# Side-chain replacements in a minibinder for a CMP/dCMP-type deaminase domain

The target is a CMP/dCMP-type deaminase domain-containing protein from Bacteria candidate phyla.

Target sequence: MNKPHLDFMKQACLLCDKSSCGYKVGCLAVRNGKVIAESFNKTLKGEKYCQNGTCIRKELGLSGGKDPDKVCTSHAEIGLIAYCAKKGIKLESSDIYCTTFPCYICSKALVQAGIGKLYYMSDYATNDGLRFFEASKIPIVKIKESVVWKK

Starting minibinder sequence: MEEVFLEVLDEMKEKYEESEESNKSEDVEETREFMKKEVEKLEKLEKENPEEFPEEYKKFIKEVKAILDDDGDFDKMSIFNMMRRVFRILEKIQ

Structure prediction before any mutation:
């Protein structure tokens, strides 16, 4: 695995640390060897959960991984796309690094954004969005986490 | 004491690398139980060295234990979440 891709994935992992959610996700967009956007799953402005130790999932009695849409945080991938839309940053043909494989909805959004390549580390359930990337002929590379931290 | 701490982290890293490719629920649960025993070693080390145990090590133990003992389902994402902390602290010490 080429070292620049490992370094970008490491940066995406470090973004996870910024998330206040127990289920931490980070992602990074890269174009021409430069980081053009960063995101992590975070609470929306004005949301009181996940900012001072309170958790909507615990109030609802939800298990980890169950009902992924019932969280107080916006998904890292949605936040990435929204940030680029807000700032006028072109995602088309960019390389995307996700610490977790994008969920079904996020996969569609990234494909529609016309990304050039997806790198990811951990599976997300059965990776249901895989077929969207394959149909659009967008390359997908899984990176072993142990390789990312190797010195 | 730091030497023992590093040895436990290396054991956690080696176990993860052995099982990283497996999707079997049995291997996930085996990894969870292994990691719990490793955390117990770190908790014992903390109790034996209360005045010299760095705050970063205490924070690491607390965070990893919270992941391992969570009431929710434990899956491969839980393992990845935990291992990011292991790799992060190894990088800081080394």
């Amino acid at each position: 695995m080429n070292k620049p891709h490992l370094d970008f994935m490491k940066q995406a992992c470090l973004l996870c640390d910024k998330s206040s959610c127990g289920y931490k996700v980070g992602c990074l967009a890269v174009r021409n060897g430069k980081v053009i956007a960063e995101s992590f799953n975070k609470t929306l402005k004005g949301e009181k959960y996940c900012q001072n130790g309170t958790c909507i999932r615990k109030e609802l009695g939800l298990s980890g991984g169950k009902d992924p849409d019932k969280v107080c945080t916006s998904h890292a991938e949605i936040g990435l796309i929204a940030y680029c839309a807000k700032k006028g940053i072109k995602l088309e043909s960019s390389d995307i690094y996700c610490t977790t494989f994008p969920c079904y909805i996020c996969s569609k959004a990234l494909v529609q954004a016309g990304i050039g390549k997806l790198y990811y580390m951990s599976d997300y359930a059965t990776n249901d969005g895989l077929r969207f990337f394959e149909a659009s002929k967008i390359p997908i590379v899984k990176i072993k986490e142990s390789v990312v931290w190797k010195k | 004491m730091e030497e023992v701490f590093l040895e436990v982290l290396d054991e956690m890293k080696e176990k993860y690398e052995e099982s990283e490719e497996s999707n079997k629920s049995e291997d996930v649960e085996e990894t969870r139980e292994f990691m719990k025993k490793e955390v117990e070693k770190l908790e014992k080390l903390e109790k034996e060295n209360p005045e010299e145990f760095p705050e970063e090590y205490k924070k690491f133990i607390k965070e990893v234990k919270a992941i391992l003992d969570d009431d929710g389902d434990f899956d491969k994402m839980s393992i990845f979440n935990m291992m990011r902390r292991v790799f992060r602290i190894l990088e800081k010490i080394q």

All structures and effects on binding described here are inferred by computation, not observed in experiments.

## Step 1: E17G + E20Q

The starting design is the first template, meaning the best design so far. It has no reliable placement on the target, so its contacts are unknown. Binder Glu17, in helix 1, becomes glycine, and Glu20, in the following loop, becomes glutamine.

Predicted affinity falls, and the template stays. The variant's position is also uncertain. Glycine may loosen the helix, and both replacements remove a negative charge, but their effects cannot be separated.

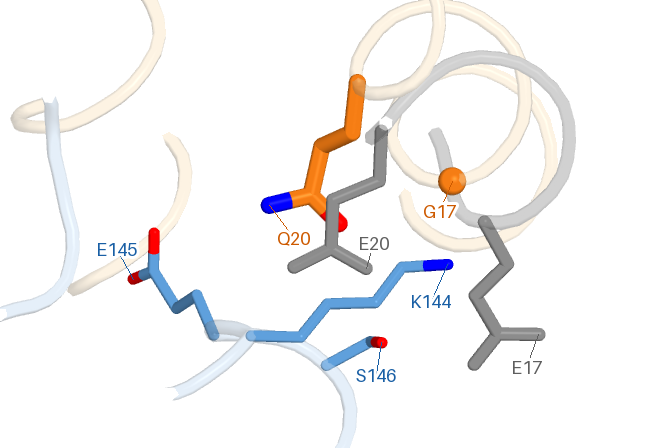
E17G + E20Q with target Lys144, Glu145 and Ser146, showing old side chains in gray, new ones in orange and target residues in blue. Throughout, dashed lines are the polar contacts of just the one model drawn; some don't hold up in repeat predictions, and the text doesn't count them.

## Step 2: E20L

Binder Glu20, whose partners are undefined, is replaced alone by leucine. The change is predicted to impair binding and is dropped. The complex remains too uncertain to explain this, although leucine lacks both the charge and the hydrogen-bonding side chain of glutamate.

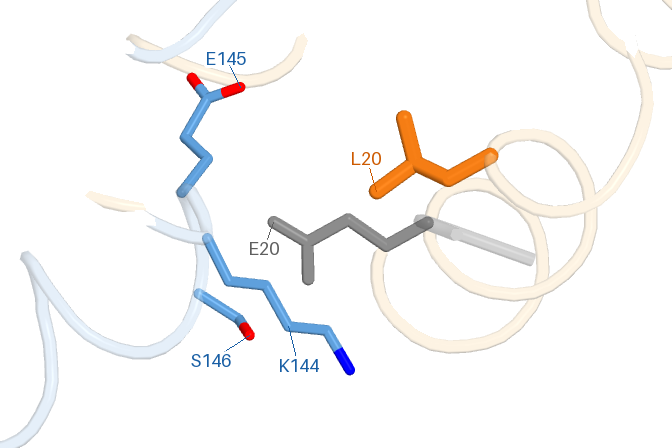
E20L with target Lys144, Glu145 and Ser146.

## Step 3: E17S

Serine shortens and neutralizes binder Glu17, which has no assignable contacts. Predicted binding is essentially unchanged, and the template is retained. There is still no dependable binding mode, but this glutamate seems to matter little at this stage.

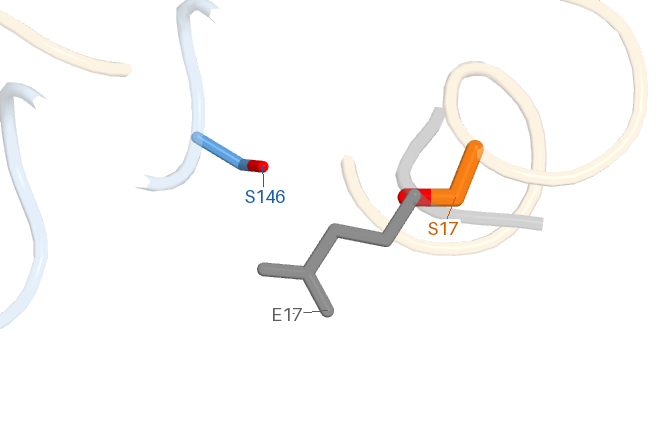
E17S with target Ser146.

## Step 4: R85T + F87L

In binder helix 4, Arg85 becomes threonine and Phe87 becomes leucine. Neither original residue has a known partner. Predicted binding is reduced, so both replacements are discarded. The pair gives up a positive charge and an aromatic ring, and without a trustworthy complex neither loss can be singled out.

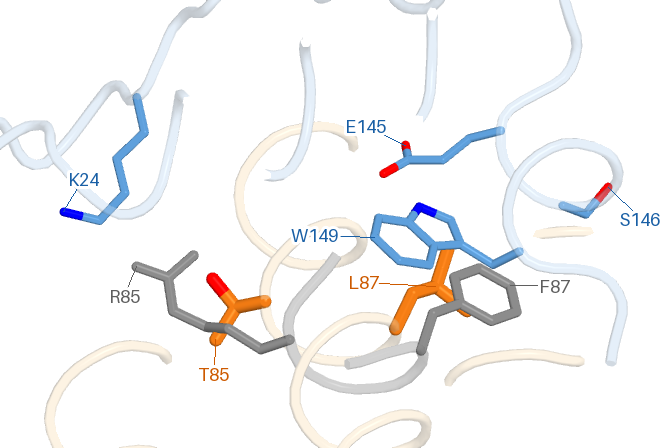
R85T + F87L with target Lys24, Glu145, Ser146 and Trp149.

## Step 5: E20Q + E21S

The neighboring binder loop residues Glu20 and Glu21, with contacts still undefined, become glutamine and serine. Predicted affinity falls and the template stands. The variant finds no clear placement. Every variant lacking Glu20 has so far fared worse, which hints at a role for acidic character in this loop.

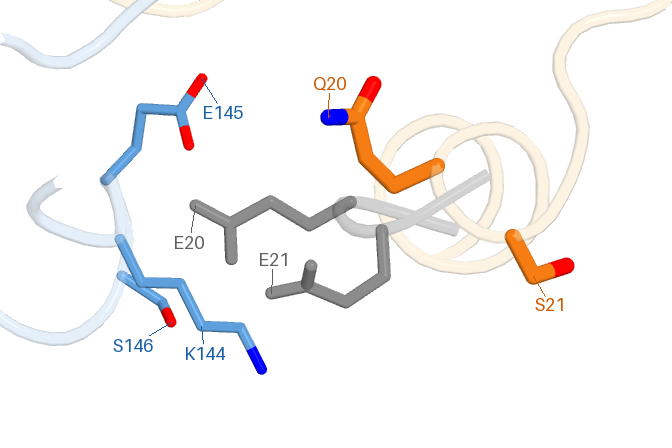
E20Q + E21S with target Lys144, Glu145 and Ser146.

## Step 6: N23V + F87I

Valine replaces binder Asn23 in a loop, and isoleucine replaces Phe87 in helix 4. What the old residues touch is unknown. Together the replacements are predicted to impair binding, and they are set aside. No reliable contacts emerge. As in step 4, the ring at position 87 is lost alongside another change, so its importance is only suggested.

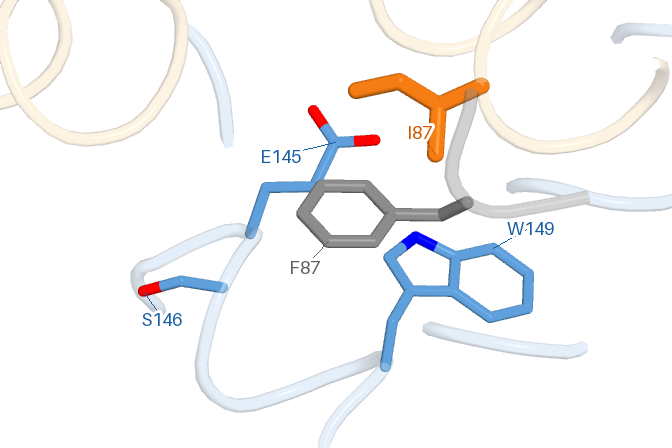
The F87I replacement with target Glu145, Ser146 and Trp149.

## Step 7: R84K

Binder Arg84, in helix 4 and without established partners, becomes lysine. Predicted binding is reduced, and arginine stays. Lysine preserves the positive charge and much of the length, but the complex is too poorly defined to show why it does worse.

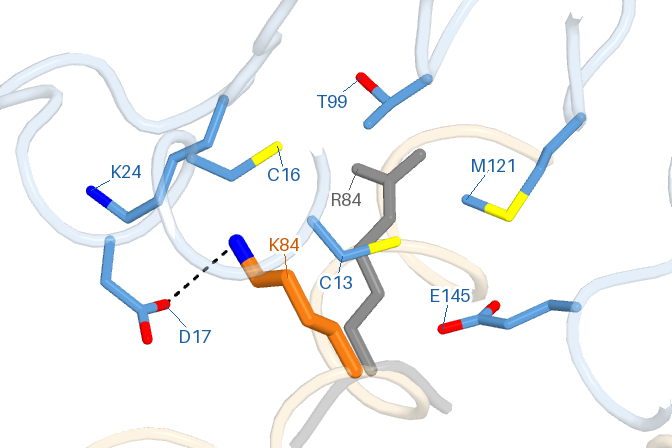
R84K with target Cys13, Cys16, Asp17, Lys24, Thr99, Met121 and Glu145.

## Step 8: R84N

The same binder arginine now becomes asparagine, a short, neutral amide. Predicted affinity rises, and this variant becomes the template.

The binder now has a defined position on the target. Asn84 hydrogen-bonds to the backbone of target Cys13, while its own backbone bonds to target Glu145. A compact polar residue probably lets helix 4 settle against a surface that accommodates the long, charged arginine and lysine poorly.

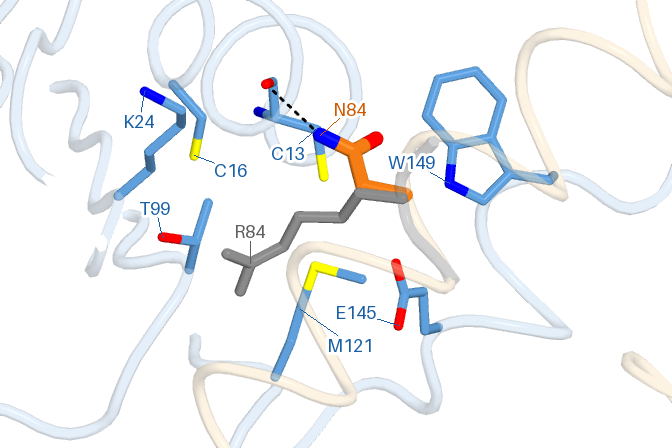
R84N with target Cys13, Cys16, Lys24, Thr99, Met121, Glu145 and Trp149.

## Step 9: M77F + N81Q

Both replacements lie in binder helix 4. Met77, which becomes phenylalanine, rests against target Tyr23, Val25, Thr100 and Tyr124. Asn81, which becomes glutamine, lies against target Lys24 and hydrogen-bonds to its backbone. The pair is predicted to improve binding and is carried forward.

Phe77 keeps its predecessor's partners except Val25. Gln81 preserves the Lys24 interactions and also reaches target Tyr23, whose hydrogen bond shifts from the backbone of binder Asp73 to binder Asp70. Binder Asn84 trades its bond to target Cys13 for packing and gains a hydrogen bond to target Glu145, while binder Arg85 loses a salt bridge with target Asp17. An aromatic ring and a longer amide may fit better around Tyr23, but the credit belongs to the pair.

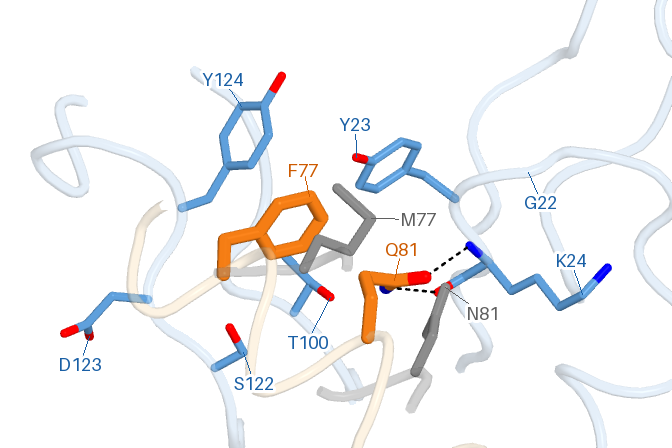
M77F + N81Q with target Gly22, Tyr23, Lys24, Thr100, Ser122, Asp123 and Tyr124.

## Step 10: F80Y

Binder Phe80, in helix 4, nestles against target Thr99, Met121, Ser122 and Glu145. Tyrosine adds a hydroxyl to its ring. Predicted affinity falls sharply, and phenylalanine is kept.

Tyr80 touches the same residues but gains no hydrogen bond. Further along the helix, binder Asn84, Arg88 and Lys92 lose contact with target Cys13, Cys16 and Asp17, respectively. The site probably has little room for the hydroxyl, which may be buried without a partner and nudge the helix aside.

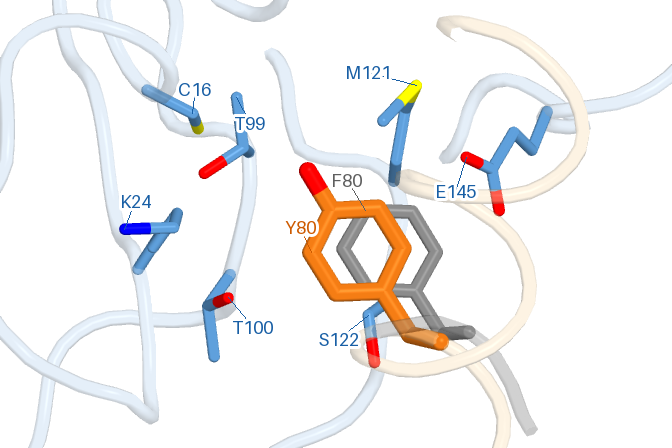
F80Y with target Cys16, Lys24, Thr99, Thr100, Met121, Ser122 and Glu145.

## Step 11: Q81V

Valine replaces binder Gln81, which contacts target Tyr23 and Lys24 and bonds to the Lys24 backbone. Predicted binding is greatly reduced, so the template keeps glutamine.

Val81 touches only Tyr23. Binder Asp70 loses its bond to that tyrosine, and binder Asn84 loses its packing on target Cys13 and a bond to target Glu145. Binder Phe87 gains target Ser146, but binder Lys76 approaches the similarly charged target Lys142. Asparagine and glutamine both bond to the Lys24 backbone, whereas valine's side chain cannot, which likely explains much of the decline.

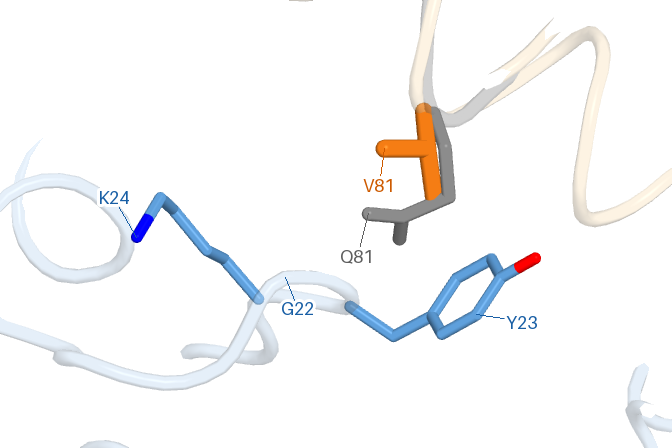
Q81V with target Gly22, Tyr23 and Lys24.

## Step 12: A66W

Binder Ala66, in helix 3, makes no persistent contact with the target. It is replaced by the much larger tryptophan. Predicted binding is improved, and the variant becomes the template.

Trp66 lies against target Gly22, Tyr23, Cys55 and Lys58, and its backbone hydrogen-bonds to Lys58. Binder Phe77 also gains target Gly64, while binder Arg88 stops packing against target Asp17. The broad indole ring probably helps by covering surface that alanine cannot reach, extending the interface around Tyr23.

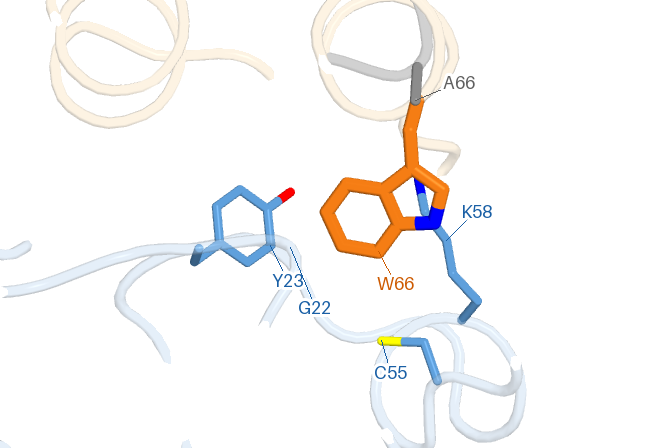
A66W with target Gly22, Tyr23, Cys55 and Lys58.

## Step 13: F60N + E91F

Asparagine replaces binder Phe60, a helix 3 residue with no lasting target contact. Phenylalanine replaces binder Glu91, in helix 4, which forms a salt bridge with target Lys10 and leans on target Trp149. The combination is predicted to impair binding severely and is rejected.

Asn60 also stays clear of the target. Phe91 retains Trp149 and adds packing and a backbone hydrogen bond with target Lys151, but the salt bridge is gone. Binder Phe77 gains target Val25, while binder Asn84 and Arg88 lose interactions with target Cys13, Glu145 and Cys16. The missing charge pair may be responsible, or Phe60 may be needed to support the binder's fold.

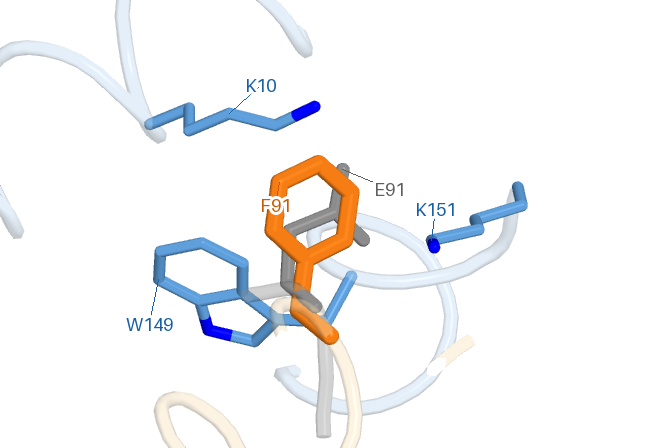
E91F with target Lys10, Trp149 and Lys151, with the old binder superimposed on the new pose.

## Step 14: D75E

Binder Asp75 sits in the loop before helix 4 and has no regular target partner. Glutamate keeps its charge and adds a methylene group. Predicted affinity falls steeply, and aspartate is retained.

Glu75 finds no partner either, yet the salt bridges from binder Asp73 to target Lys66 and from binder Lys92 to target Asp17 disappear. Binder Arg88 shifts its packing from target Cys16 to Asp17, and binder Phe77 gains target Val25. The effect appears indirect. Aspartate often stabilizes turns and helix starts, and the longer side chain may disturb how helix 4 is presented.

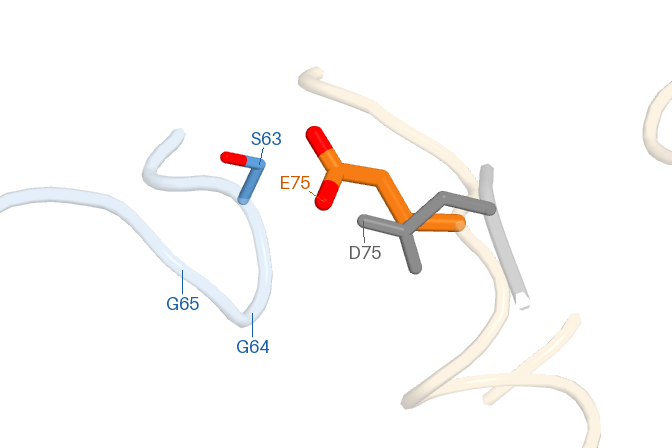
D75E with target Ser63, Gly64 and Gly65.

## Step 15: D69A

Alanine replaces binder Asp69, in helix 3, which only grazes target Lys58. Predicted binding is about the same, and the template stays. Ala69 has no steady partner, and the salt bridge between binder Asp73 and target Lys66 is lost. Neither that bridge nor the glancing contact seems essential.

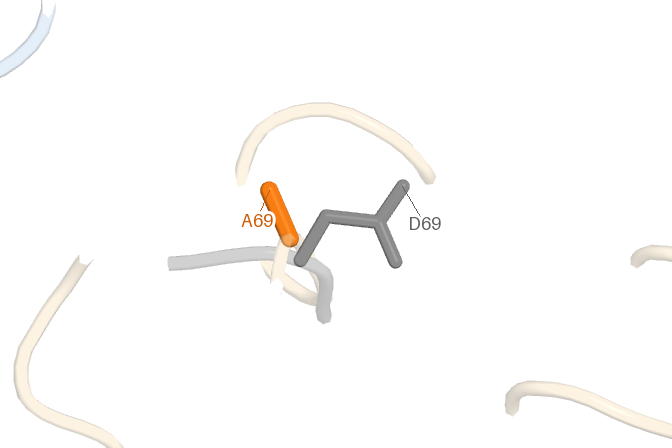
D69A, with no target residue near enough to be drawn.

## Step 16: M83F

Binder Met83, in helix 4, brushes target Glu145 and is replaced by phenylalanine. Predicted affinity holds roughly level, so the replacement is not adopted. Phe83 makes the same marginal contact, while binder Asn84 moves its packing from target Cys13 to Glu145. The ring probably finds too little target surface to add anything.

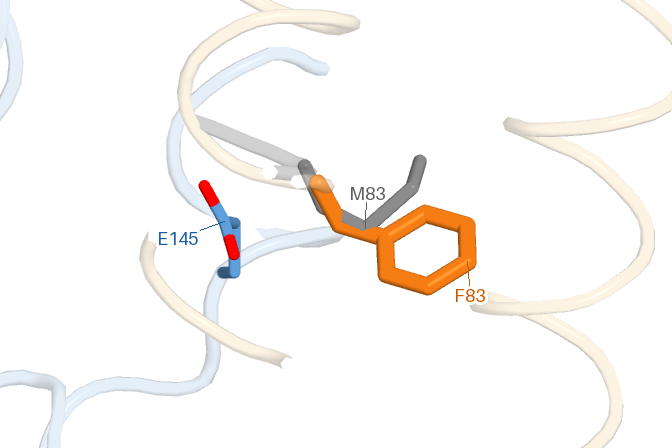
M83F with target Glu145.

## Step 17: I89M

Methionine replaces binder Ile89, a helix 4 residue without sustained target contact. Predicted binding is effectively unchanged, and isoleucine remains. Met89 likewise does not engage the target, although binder Arg88 regains packing against target Asp17. This position appears to accept either hydrophobic side chain.

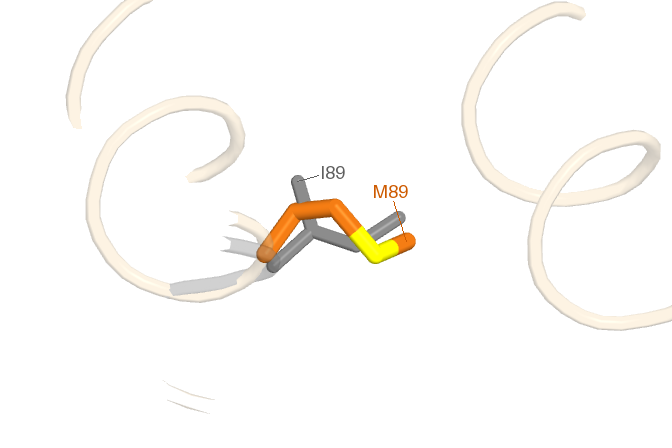
I89M, with no target residue within drawing range.

## Step 18: E20H

In the template, binder Glu20 rests against target Lys144 and hydrogen-bonds to Ser146 and to the backbone of Glu145 and Ser146. Replacing it with histidine is predicted to impair binding, and glutamate stays.

His20 maintains none of these contacts. Binder Glu17 also loses target Ser146, and binder Asn84 loses a bond to target Glu145. A carboxylate seems well suited to accepting hydrogen bonds from this stretch of the target, which could also account for the earlier result with leucine.

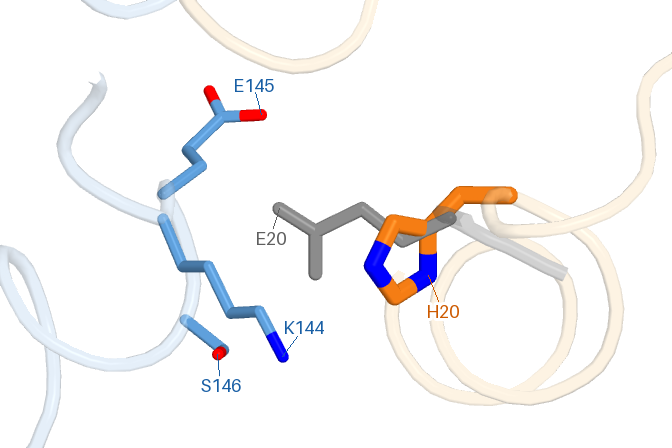
E20H with target Lys144, Glu145 and Ser146.

## The resulting design

The best design overall is the template from step 12, carrying A66W + M77F + N81Q + R84N. Its predicted binding is greatly improved over the start, and its interface is modelled with confidence.

Final sequence: MEEVFLEVLDEMKEKYEESEESNKSEDVEETREFMKKEVEKLEKLEKENPEEFPEEYKKFIKEVKWILDDDGDFDKFSIFQMMNRVFRILEKIQ

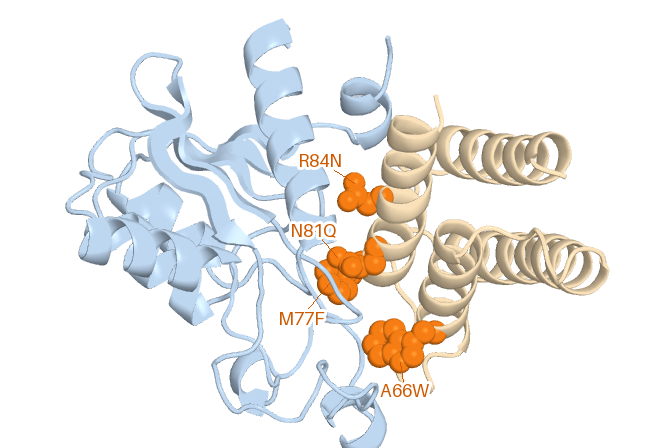
The whole final complex, with the target in pale blue, the binder in pale orange and side chains that differ from the start as orange spheres.

## What the target wants from a binder

The predictions favor an interface built on binder helix 4, with short, neutral asparagine at position 84 near target Cys13 and Glu145. They favor phenylalanine at 80, against target Thr99 and Met121, and an amide at 81 that bonds to the backbone of target Lys24. Around target Tyr23 they favor aromatic surface, supplied by binder Trp66 and Phe77, although the latter is tested only together with Gln81.

Polar and charged contacts flank this core. Binder Glu20 bonds to target Glu145 and Ser146, and binder Glu21 pairs with target Lys144. Binder Arg88 and Lys92 pair with target Asp17, and binder Glu91 with target Lys10, while binder Phe87 rests on target Trp149. Of these binder residues, only Glu20 is tested alone.

Binder positions 69, 83 and 89 tolerate the replacements tried, without gain. The predictions argue against a long basic side chain at 84, a ring hydroxyl at 80, valine at 81, leucine or histidine at 20, and the combination F60N + E91F. They also favor leaving binder Asp75 intact, even though it makes no steady contact with the target.